The target is an ASCH domain-containing protein from the Microgenomates group.

Target sequence: MDKQSNVIGFAPNLVPLIKKGTKTLTYRVGDKYGYLKVGDKILFKNSENNKVVGELEITETNWTTFKDLPIDRQGHEIYPSKQAQKDTFKKYYKQDIKDNEPILVLGFKLLTLQKGN

Starting binder sequence: QRRRRGMSRRQRRRLRRLVRRMRRRGASPRALRQVRRIFREAKTEDEVLMRLAGLARMDPTLDNAFVWELIDLAQSQ

Structure prediction before any mutation:
């Protein structure tokens, strides 16, 4: 089982989209965030510098498979193809991603920003 | 988000200058074609932003600083 975490990271170019409210979804492999429920709060950070940016409220938790994961759902950054999505996941998780790989879909909204953000 | 209007002449010039700078900094030809495609084809501002974000995650040759300049260009419409 993956270690649980009370902080969720995002690439630096996604942070402004979260602040704007355009990005409201993230997709995760593994069990690390499987404990989250709708209404839970979690801190989020810039994964490049590890600095906390603010706090999110979870608005959705759903499990799907990689095969069924959309490439262009509103609220998530858009992949140009299913293969591009697979290649991105392989790079991030450093493993092959099978069609039946369980994928956690987390929906969220911004609650607060840390001072100076 | 509402449907985008086509780019103005000023916006097209700004995009061309950004693409030249990105190329000089080593952005891949594929990434540059995708940037032009996004601005030409996307129907809404949010679509531009989310496609740029996806491209930046996929292609490491696209520097984050340029992604932010492209986002600013998209929002200037």
């Amino acid at each position: 089982m993956d270690k649980q975490s009370n902080v969720i990271g995002f690439a630096p170019n996604l942070v402004p989209l979260i602040k704007k409210g355009t990005k409201t979804l993230t997709y995760r492999v593994g069990d690390k965030y499987g404990y989250l429920k709708v209404g839970d709060k979690i801190l989020f950070k810039n994964s490049e510098n590890n600095k906390v940016v603010g706090e999110l409220e979870i608005t959705e938790t759903n499990w799907t498979t990689f095969k069924d994961l959309p490439i262009d759902r509103q609220g998530h950054e858009i992949y140009p193809s299913k293969q591009a999505q697979k290649d991105t996941f392989k790079k991030y998780y450093k493993q092959d991603i099978k069609d039946n790989e369980p994928i956690l879909v987390l929906g969220f909204k911004l609650l607060t920003l840390q001072k100076g953000n | 988000q509402r449907r985008r209007r086509g780019m103005s002449r000023r916006q097209r010039r700004r995009l061309r200058r950004l693409v030249r700078r990105m190329r000089r900094r080593g952005a891949s030809p594929r990434a540059l074609r995708q940037v032009r495609r996004i601005f030409r084809e996307a129907k809404t501002e949010d679509e531009v932003l989310m496609r740029l974000a996806g491209l930046a995650r996929m292609d490491p040759t696209l520097d984050n600083a340029f992604v932010w300049e492209l986002i600013d260009l998209a929002q200037s419409q």

Every structure and change in binding described here is computed, not measured.

## Step 1: Q75K

Q75K, in the binder's helix 4, is predicted to weaken binding greatly. Q75 only grazes the target's K20, and with lysine in its place the binder has no reliable pose. Repulsion between the two positive side chains is a plausible cause. The starting design remains the running best.

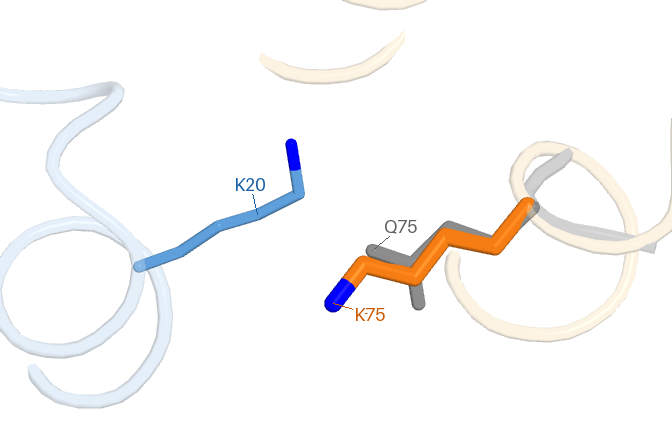
Q75K overlaid on the earlier design's pose near the target's K20, with the old side chain in gray, the new one in orange and target residues in blue. Dashes in these pictures mark polar contacts in a single prediction; the discussion ignores those that don't recur across predictions.

## Step 2: P60E

With P60E, in a binder loop, the design is expected to be a stronger binder. Both proline and glutamate make only marginal contact with the target's K91, so the contacts do not explain the gain, although a negative charge near this lysine may help. P60E enters the running best.

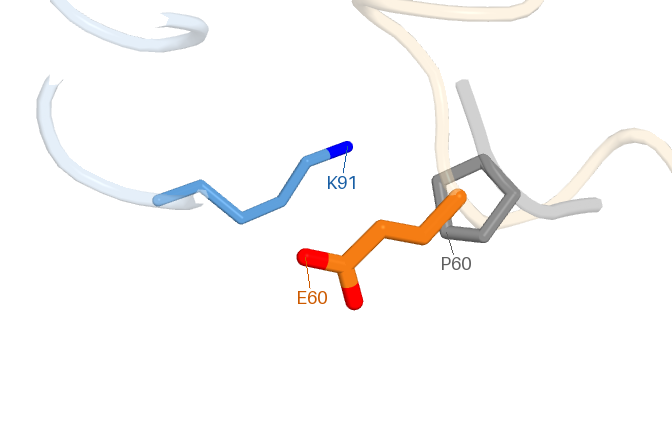
P60E beside the target's K91.

## Step 3: M50Q and Q75E

The design combining M50Q in helix 3 with Q75E ranks about the same as the running best. The binder's M50 lies against the target's T22, K23, G75, H76, E77 and I78, and forms a backbone-to-backbone hydrogen bond with I78. Glutamine keeps that bond and adds hydrogen bonds to the backbone of T22 and E77, but loses the packing with K23 and G75.

The binder's E75 forms a salt bridge with the target's K20, and its E60 gains one with the target's K91. The new polar contacts may offset the lost packing, but this step cannot separate the two mutations. Neither is carried forward.

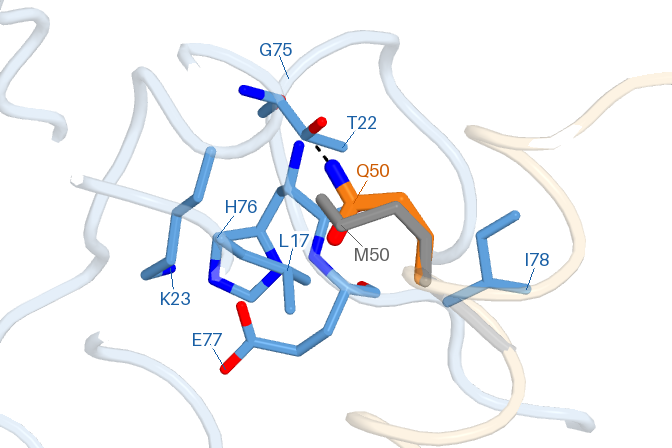
M50Q among the target's L17, T22, K23, G75, H76, E77 and I78.

## Step 4: A53K

A53K, in helix 3, ranks far worse. The alanine lightly touches the target's L14, L17 and E77, whereas the lysine variant cannot be placed with confidence. A long, charged side chain probably has too little room beside the two leucines, even with a glutamate nearby. The binder keeps A53.

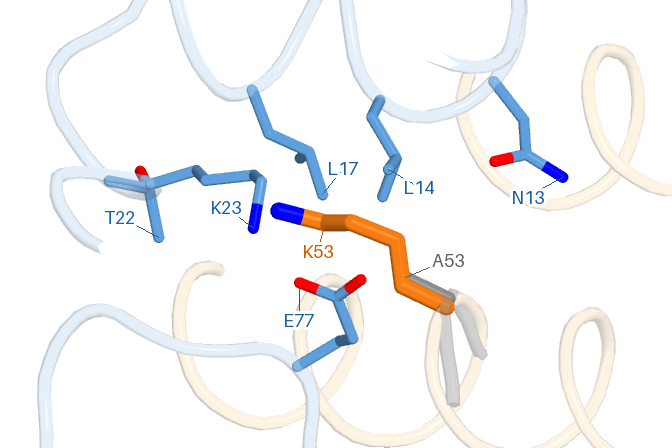
A53K overlaid on the earlier design's pose, with the target's N13, L14, L17, T22, K23 and E77.

## Step 5: G54E

The G54E variant is expected to be a much weaker binder. This helix 3 glycine sits just within reach of the target's E77 and I78, and its replacement leaves no dependable model of the complex. Glutamate likely adds too much bulk and brings a negative charge close to the target's E77. The mutation is dropped.

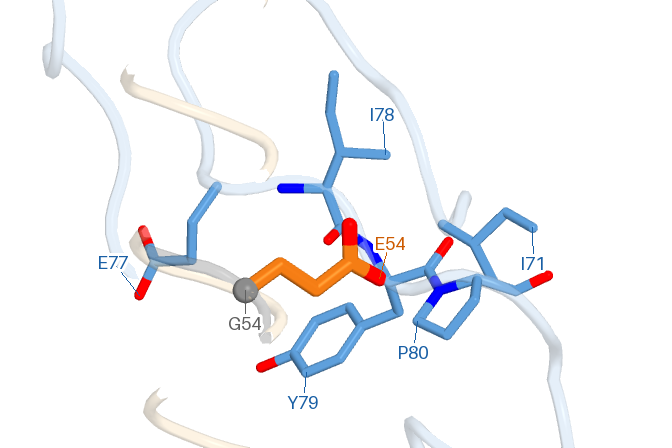
G54E overlaid on the earlier design's pose, with the target's I71, E77, I78, Y79 and P80.

## Step 6: L49I

L49I, also in helix 3, is predicted to weaken binding. Leucine rests against the target's L17 and K20, while isoleucine retains only L17. The two are equally large, but isoleucine branches closer to the backbone, which may keep it from reaching K20. A salt bridge that appears between the binder's E60 and the target's K91 does not make up the difference, and L49 stays.

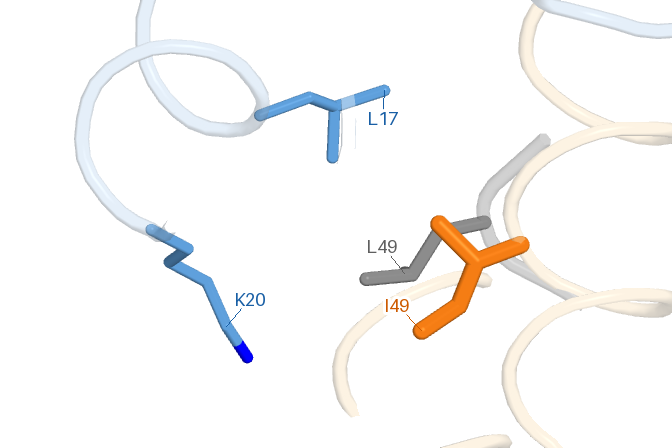
L49I beside the target's L17 and K20.

## Step 7: D46H and W68T

Together, D46H in helix 3 and W68T in helix 4 give a design that ranks worse. In the running best, D46 forms a salt bridge with the target's K20 and both hydrogen bonds to and packs against its T22, while W68 brushes the target's P12 and N13.

The variant adopts a different pose, with H46 just touching the target's W63 and T68 just touching its N100. Losing the acidic anchor, the large aromatic ring or both could account for the shift. Neither mutation is kept.

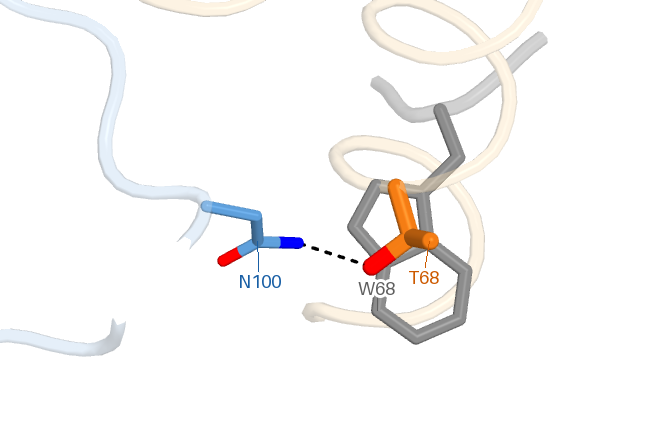
W68T near the target's N100, with the old binder overlaid on the new pose.

## Step 8: E60D

Shortening the acidic loop residue with E60D is predicted to strengthen binding. The glutamate of the running best makes only slight contact with the target's K91, whereas aspartate forms a salt bridge with it. Glutamate makes this bridge in some other variants, so the advantage may be that the shorter, less flexible side chain holds its charge in place more consistently. D60 is carried forward.

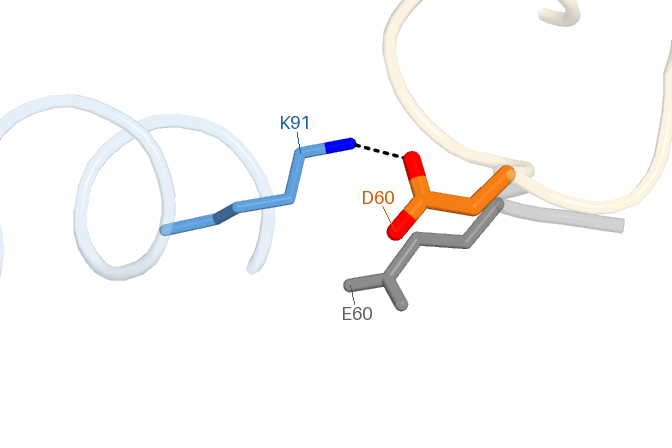
E60D beside the target's K91.

## Step 9: R51Q

R51Q, in helix 3, ranks far worse. Arginine packs against the target's I78, and the glutamine variant has no trustworthy pose. The long aliphatic stem of arginine may cover I78 better than glutamine can, but this one contact does not readily explain so large an effect. R51 is retained.

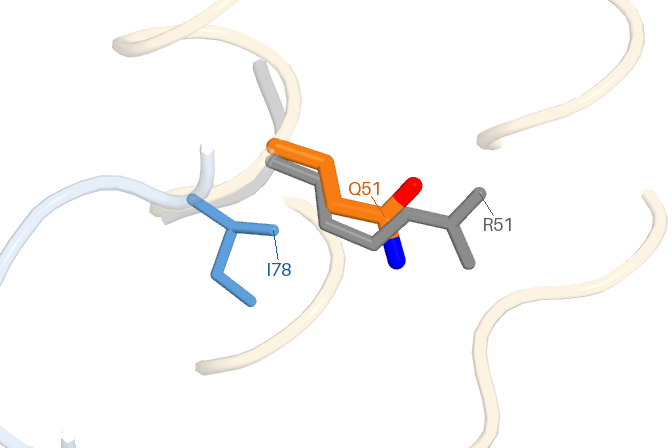
R51Q beside the target's I78.

## Step 10: R57Q

With R57Q in helix 3, the design is expected to be a stronger binder. Arginine lies against the target's L14, E77 and Y92, forms a salt bridge with E77 and makes a backbone hydrogen bond to K91. Glutamine gives up the salt bridge and the L14 contact, keeps the rest, and hydrogen bonds to the target's E77 and Y79.

The amide can both donate and accept hydrogen bonds, which may suit this cluster of polar groups. Removing a positive charge near the target's K91 could also help. R57Q joins the running best.

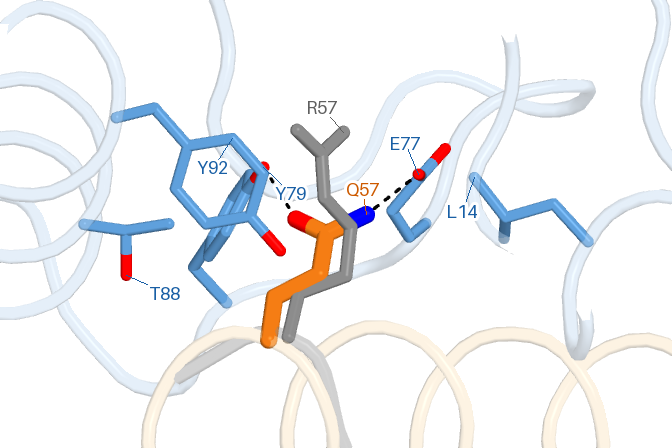
R57Q among the target's L14, E77, Y79, T88 and Y92.

## Step 11: M50Q

On its own, M50Q is predicted to weaken binding. As in step 3, glutamine hydrogen bonds to the backbone of the target's T22 and E77 and preserves the backbone bond with I78, but no longer packs against K23 or G75. The binder's L49 gains contact with the target's T22.

Methionine's broader packing appears to be worth more than the added hydrogen bonds, perhaps because burying an amide costs it its bonds to water. Q75E may have offset this loss in step 3, although the binder has since changed at positions 57 and 60. M50 stays.

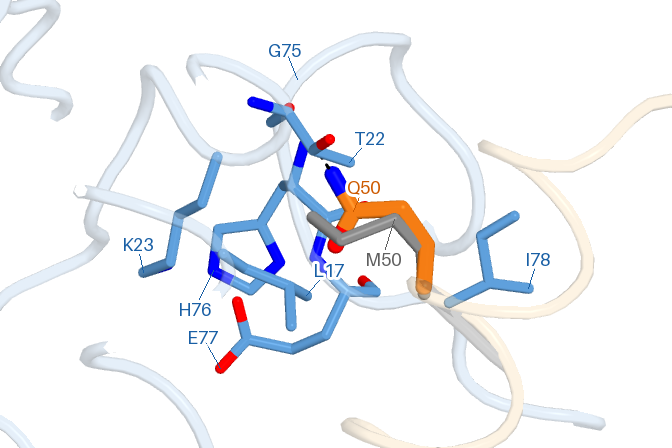
M50Q with the target's L17, T22, K23, G75, H76, E77 and I78.

## Step 12: G54A and V67F

The pair G54A in helix 3 and V67F in helix 4 ranks better. Where glycine only skims the target's E77 and I78, alanine packs against E77 and Y79. Phenylalanine contacts the target's N13, as valine does, and the binder's neighboring W68 gains packing with the target's P12.

A methyl group may fill a small gap at position 54 while stabilizing the helix, and the aromatic ring may help seat helix 4. The gain cannot be assigned to either mutation alone, and both enter the running best.

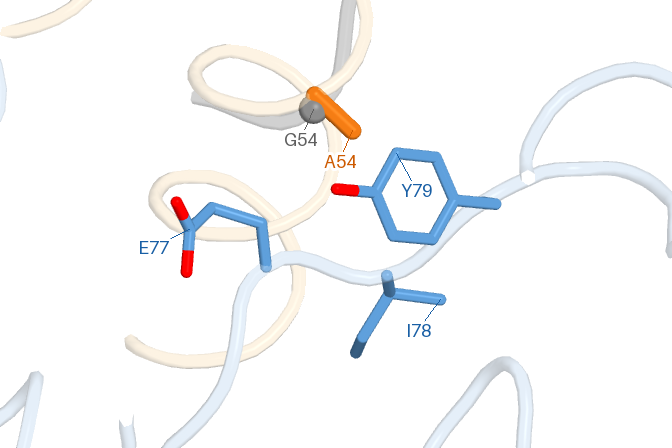
G54A beside the target's E77, I78 and Y79.

## Step 13: A53N

A53N is predicted to weaken binding sharply. In the running best, A53 packs against the target's E77, and with asparagine no convincing pose is found. Since lysine has a similar effect, the site probably has little tolerance for side chains larger or more polar than alanine. A53 is again retained.

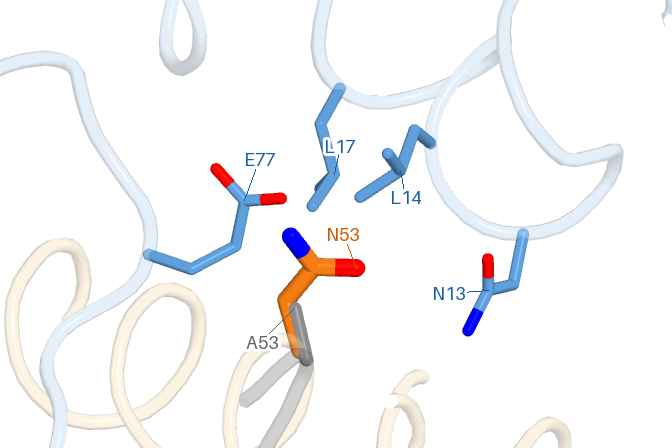
A53N overlaid on the earlier design's pose, with the target's N13, L14, L17 and E77.

## Step 14: M58R and F67Y

A design carrying M58R in helix 3 and F67Y in helix 4 is expected to be a far weaker binder. M58 rests on the target's P80 and A84, and F67 on its N13, but the double variant cannot be positioned reliably. Arginine puts a charge against a small nonpolar patch, and tyrosine adds a hydroxyl that may not be accommodated. Either could be responsible, and both are discarded.

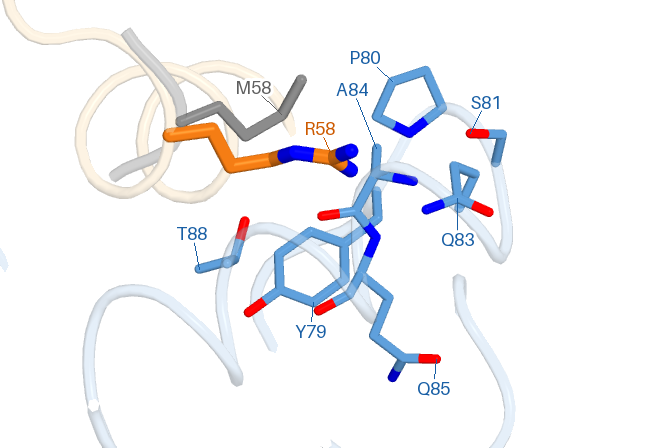
M58R overlaid on the earlier design's pose, with the target's Y79, P80, S81, Q83, A84, Q85 and T88.

## Step 15: A54V

A54V ranks far worse. Valine keeps alanine's contacts with the target's E77 and Y79 and adds I78, and the binder's D46 gains a salt bridge with the target's K20. However, the binder's Q57 loses its hydrogen bond to the target's Y79 and its packing with E77 and Y92.

The branched side chain appears to disturb Q57, one helical turn away, and valine is also less suited to a helix than alanine. Together with G54E, this suggests a tight size limit at position 54. The running best keeps A54.

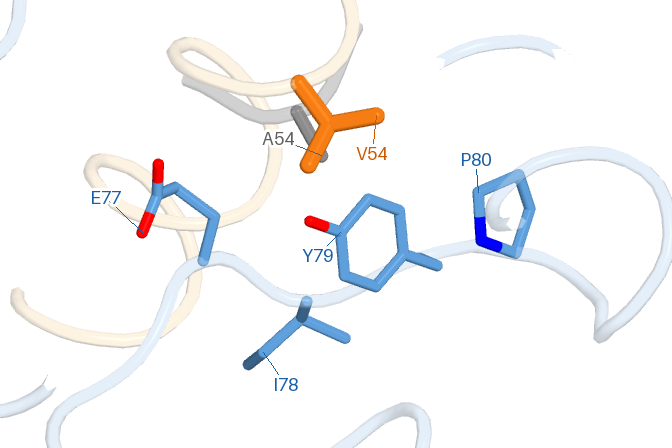
A54V beside the target's E77, I78, Y79 and P80.

## Step 16: A56R

A56R, in helix 3, is predicted to weaken binding substantially. Alanine and arginine both make only glancing contact with the target's N13, and the binder's M50 loses its packing with the target's G75. These small differences do not explain the size of the effect. The mutation is not adopted.

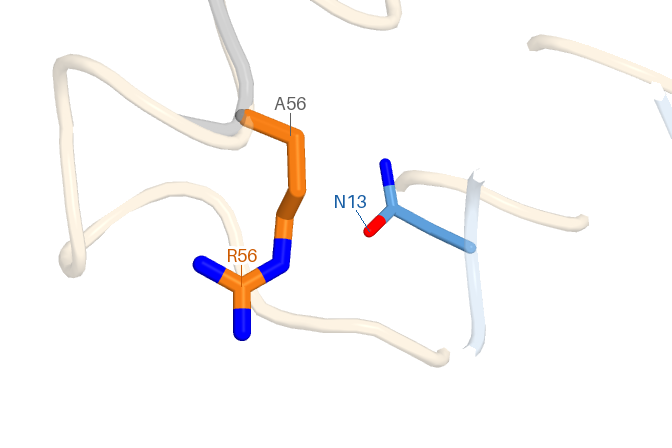
A56R beside the target's N13.

## Step 17: Q57D

The Q57D variant is expected to be a much weaker binder. Aspartate keeps the backbone hydrogen bond to the target's K91 and the packing with Y92, and adds a hydrogen bond to Y92. It loses glutamine's hydrogen bonds to the target's E77 and Y79, along with the packing against E77. Arginine and glutamine can both donate hydrogen bonds to E77, whereas the shorter aspartate cannot and is probably repelled by it. Q57 stays.

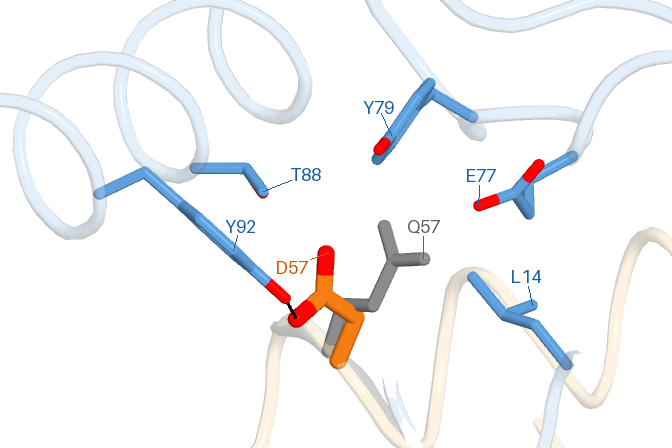
Q57D among the target's L14, E77, Y79, T88 and Y92.

## The final design

The best design overall is the one from step 12. It differs from the start by G54A, R57Q, P60D and V67F, ranks far better, and has a confidently predicted interface.

Final binder sequence: QRRRRGMSRRQRRRLRRLVRRMRRRGASPRALRQVRRIFREAKTEDEVLMRLAALAQMDDTLDNAFFWELIDLAQSQ

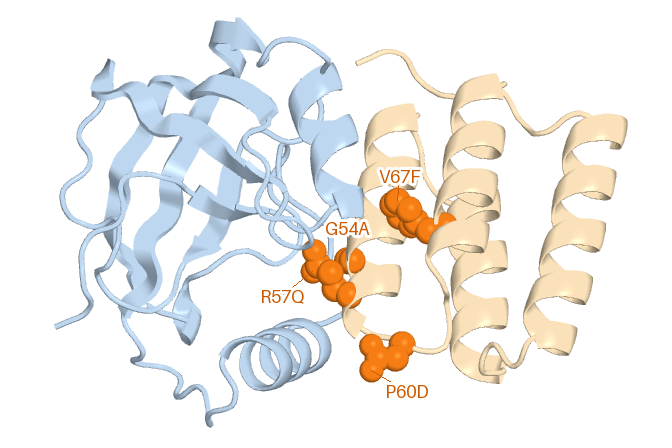
The whole final complex, with the target in pale blue, the binder in pale orange and the side chains that differ from the start as orange spheres.

## What the predictions favor

The binder's helix 3 carries most of the interface. The predictions favor methionine at 50, spread across the target's T22, K23 and G75 to I78, and leucine at 49 against the target's L17 and K20. They also favor arginine at 51 over the target's I78, and a neutral amide at 57 that bonds to the target's E77 and Y79. Binder positions 53, 54 and 56 do best with small side chains, all three being alanine in the final design.

Acidic binder residues suit the target's lysines, with E45 pairing with K20 and D60 with K91. The binder's D46 hydrogen bonds to the target's T22. Nonpolar side chains complete the interface, with the binder's M58 on the target's P80 and A84, F67 on N13, and W68 on P12, N13 and P16. Positions 46, 58, 67 and 68 are changed only in pairs, so their individual preferences are less certain, and E45 is untested.

The predictions disfavor side chains larger than alanine at binder positions 53, 54 and 56, isoleucine at 49, and glutamine alone at 50 or 51. They also argue against placing like charges together, whether lysine at 75 near the target's K20 or an acid at 54 or 57 near the target's E77.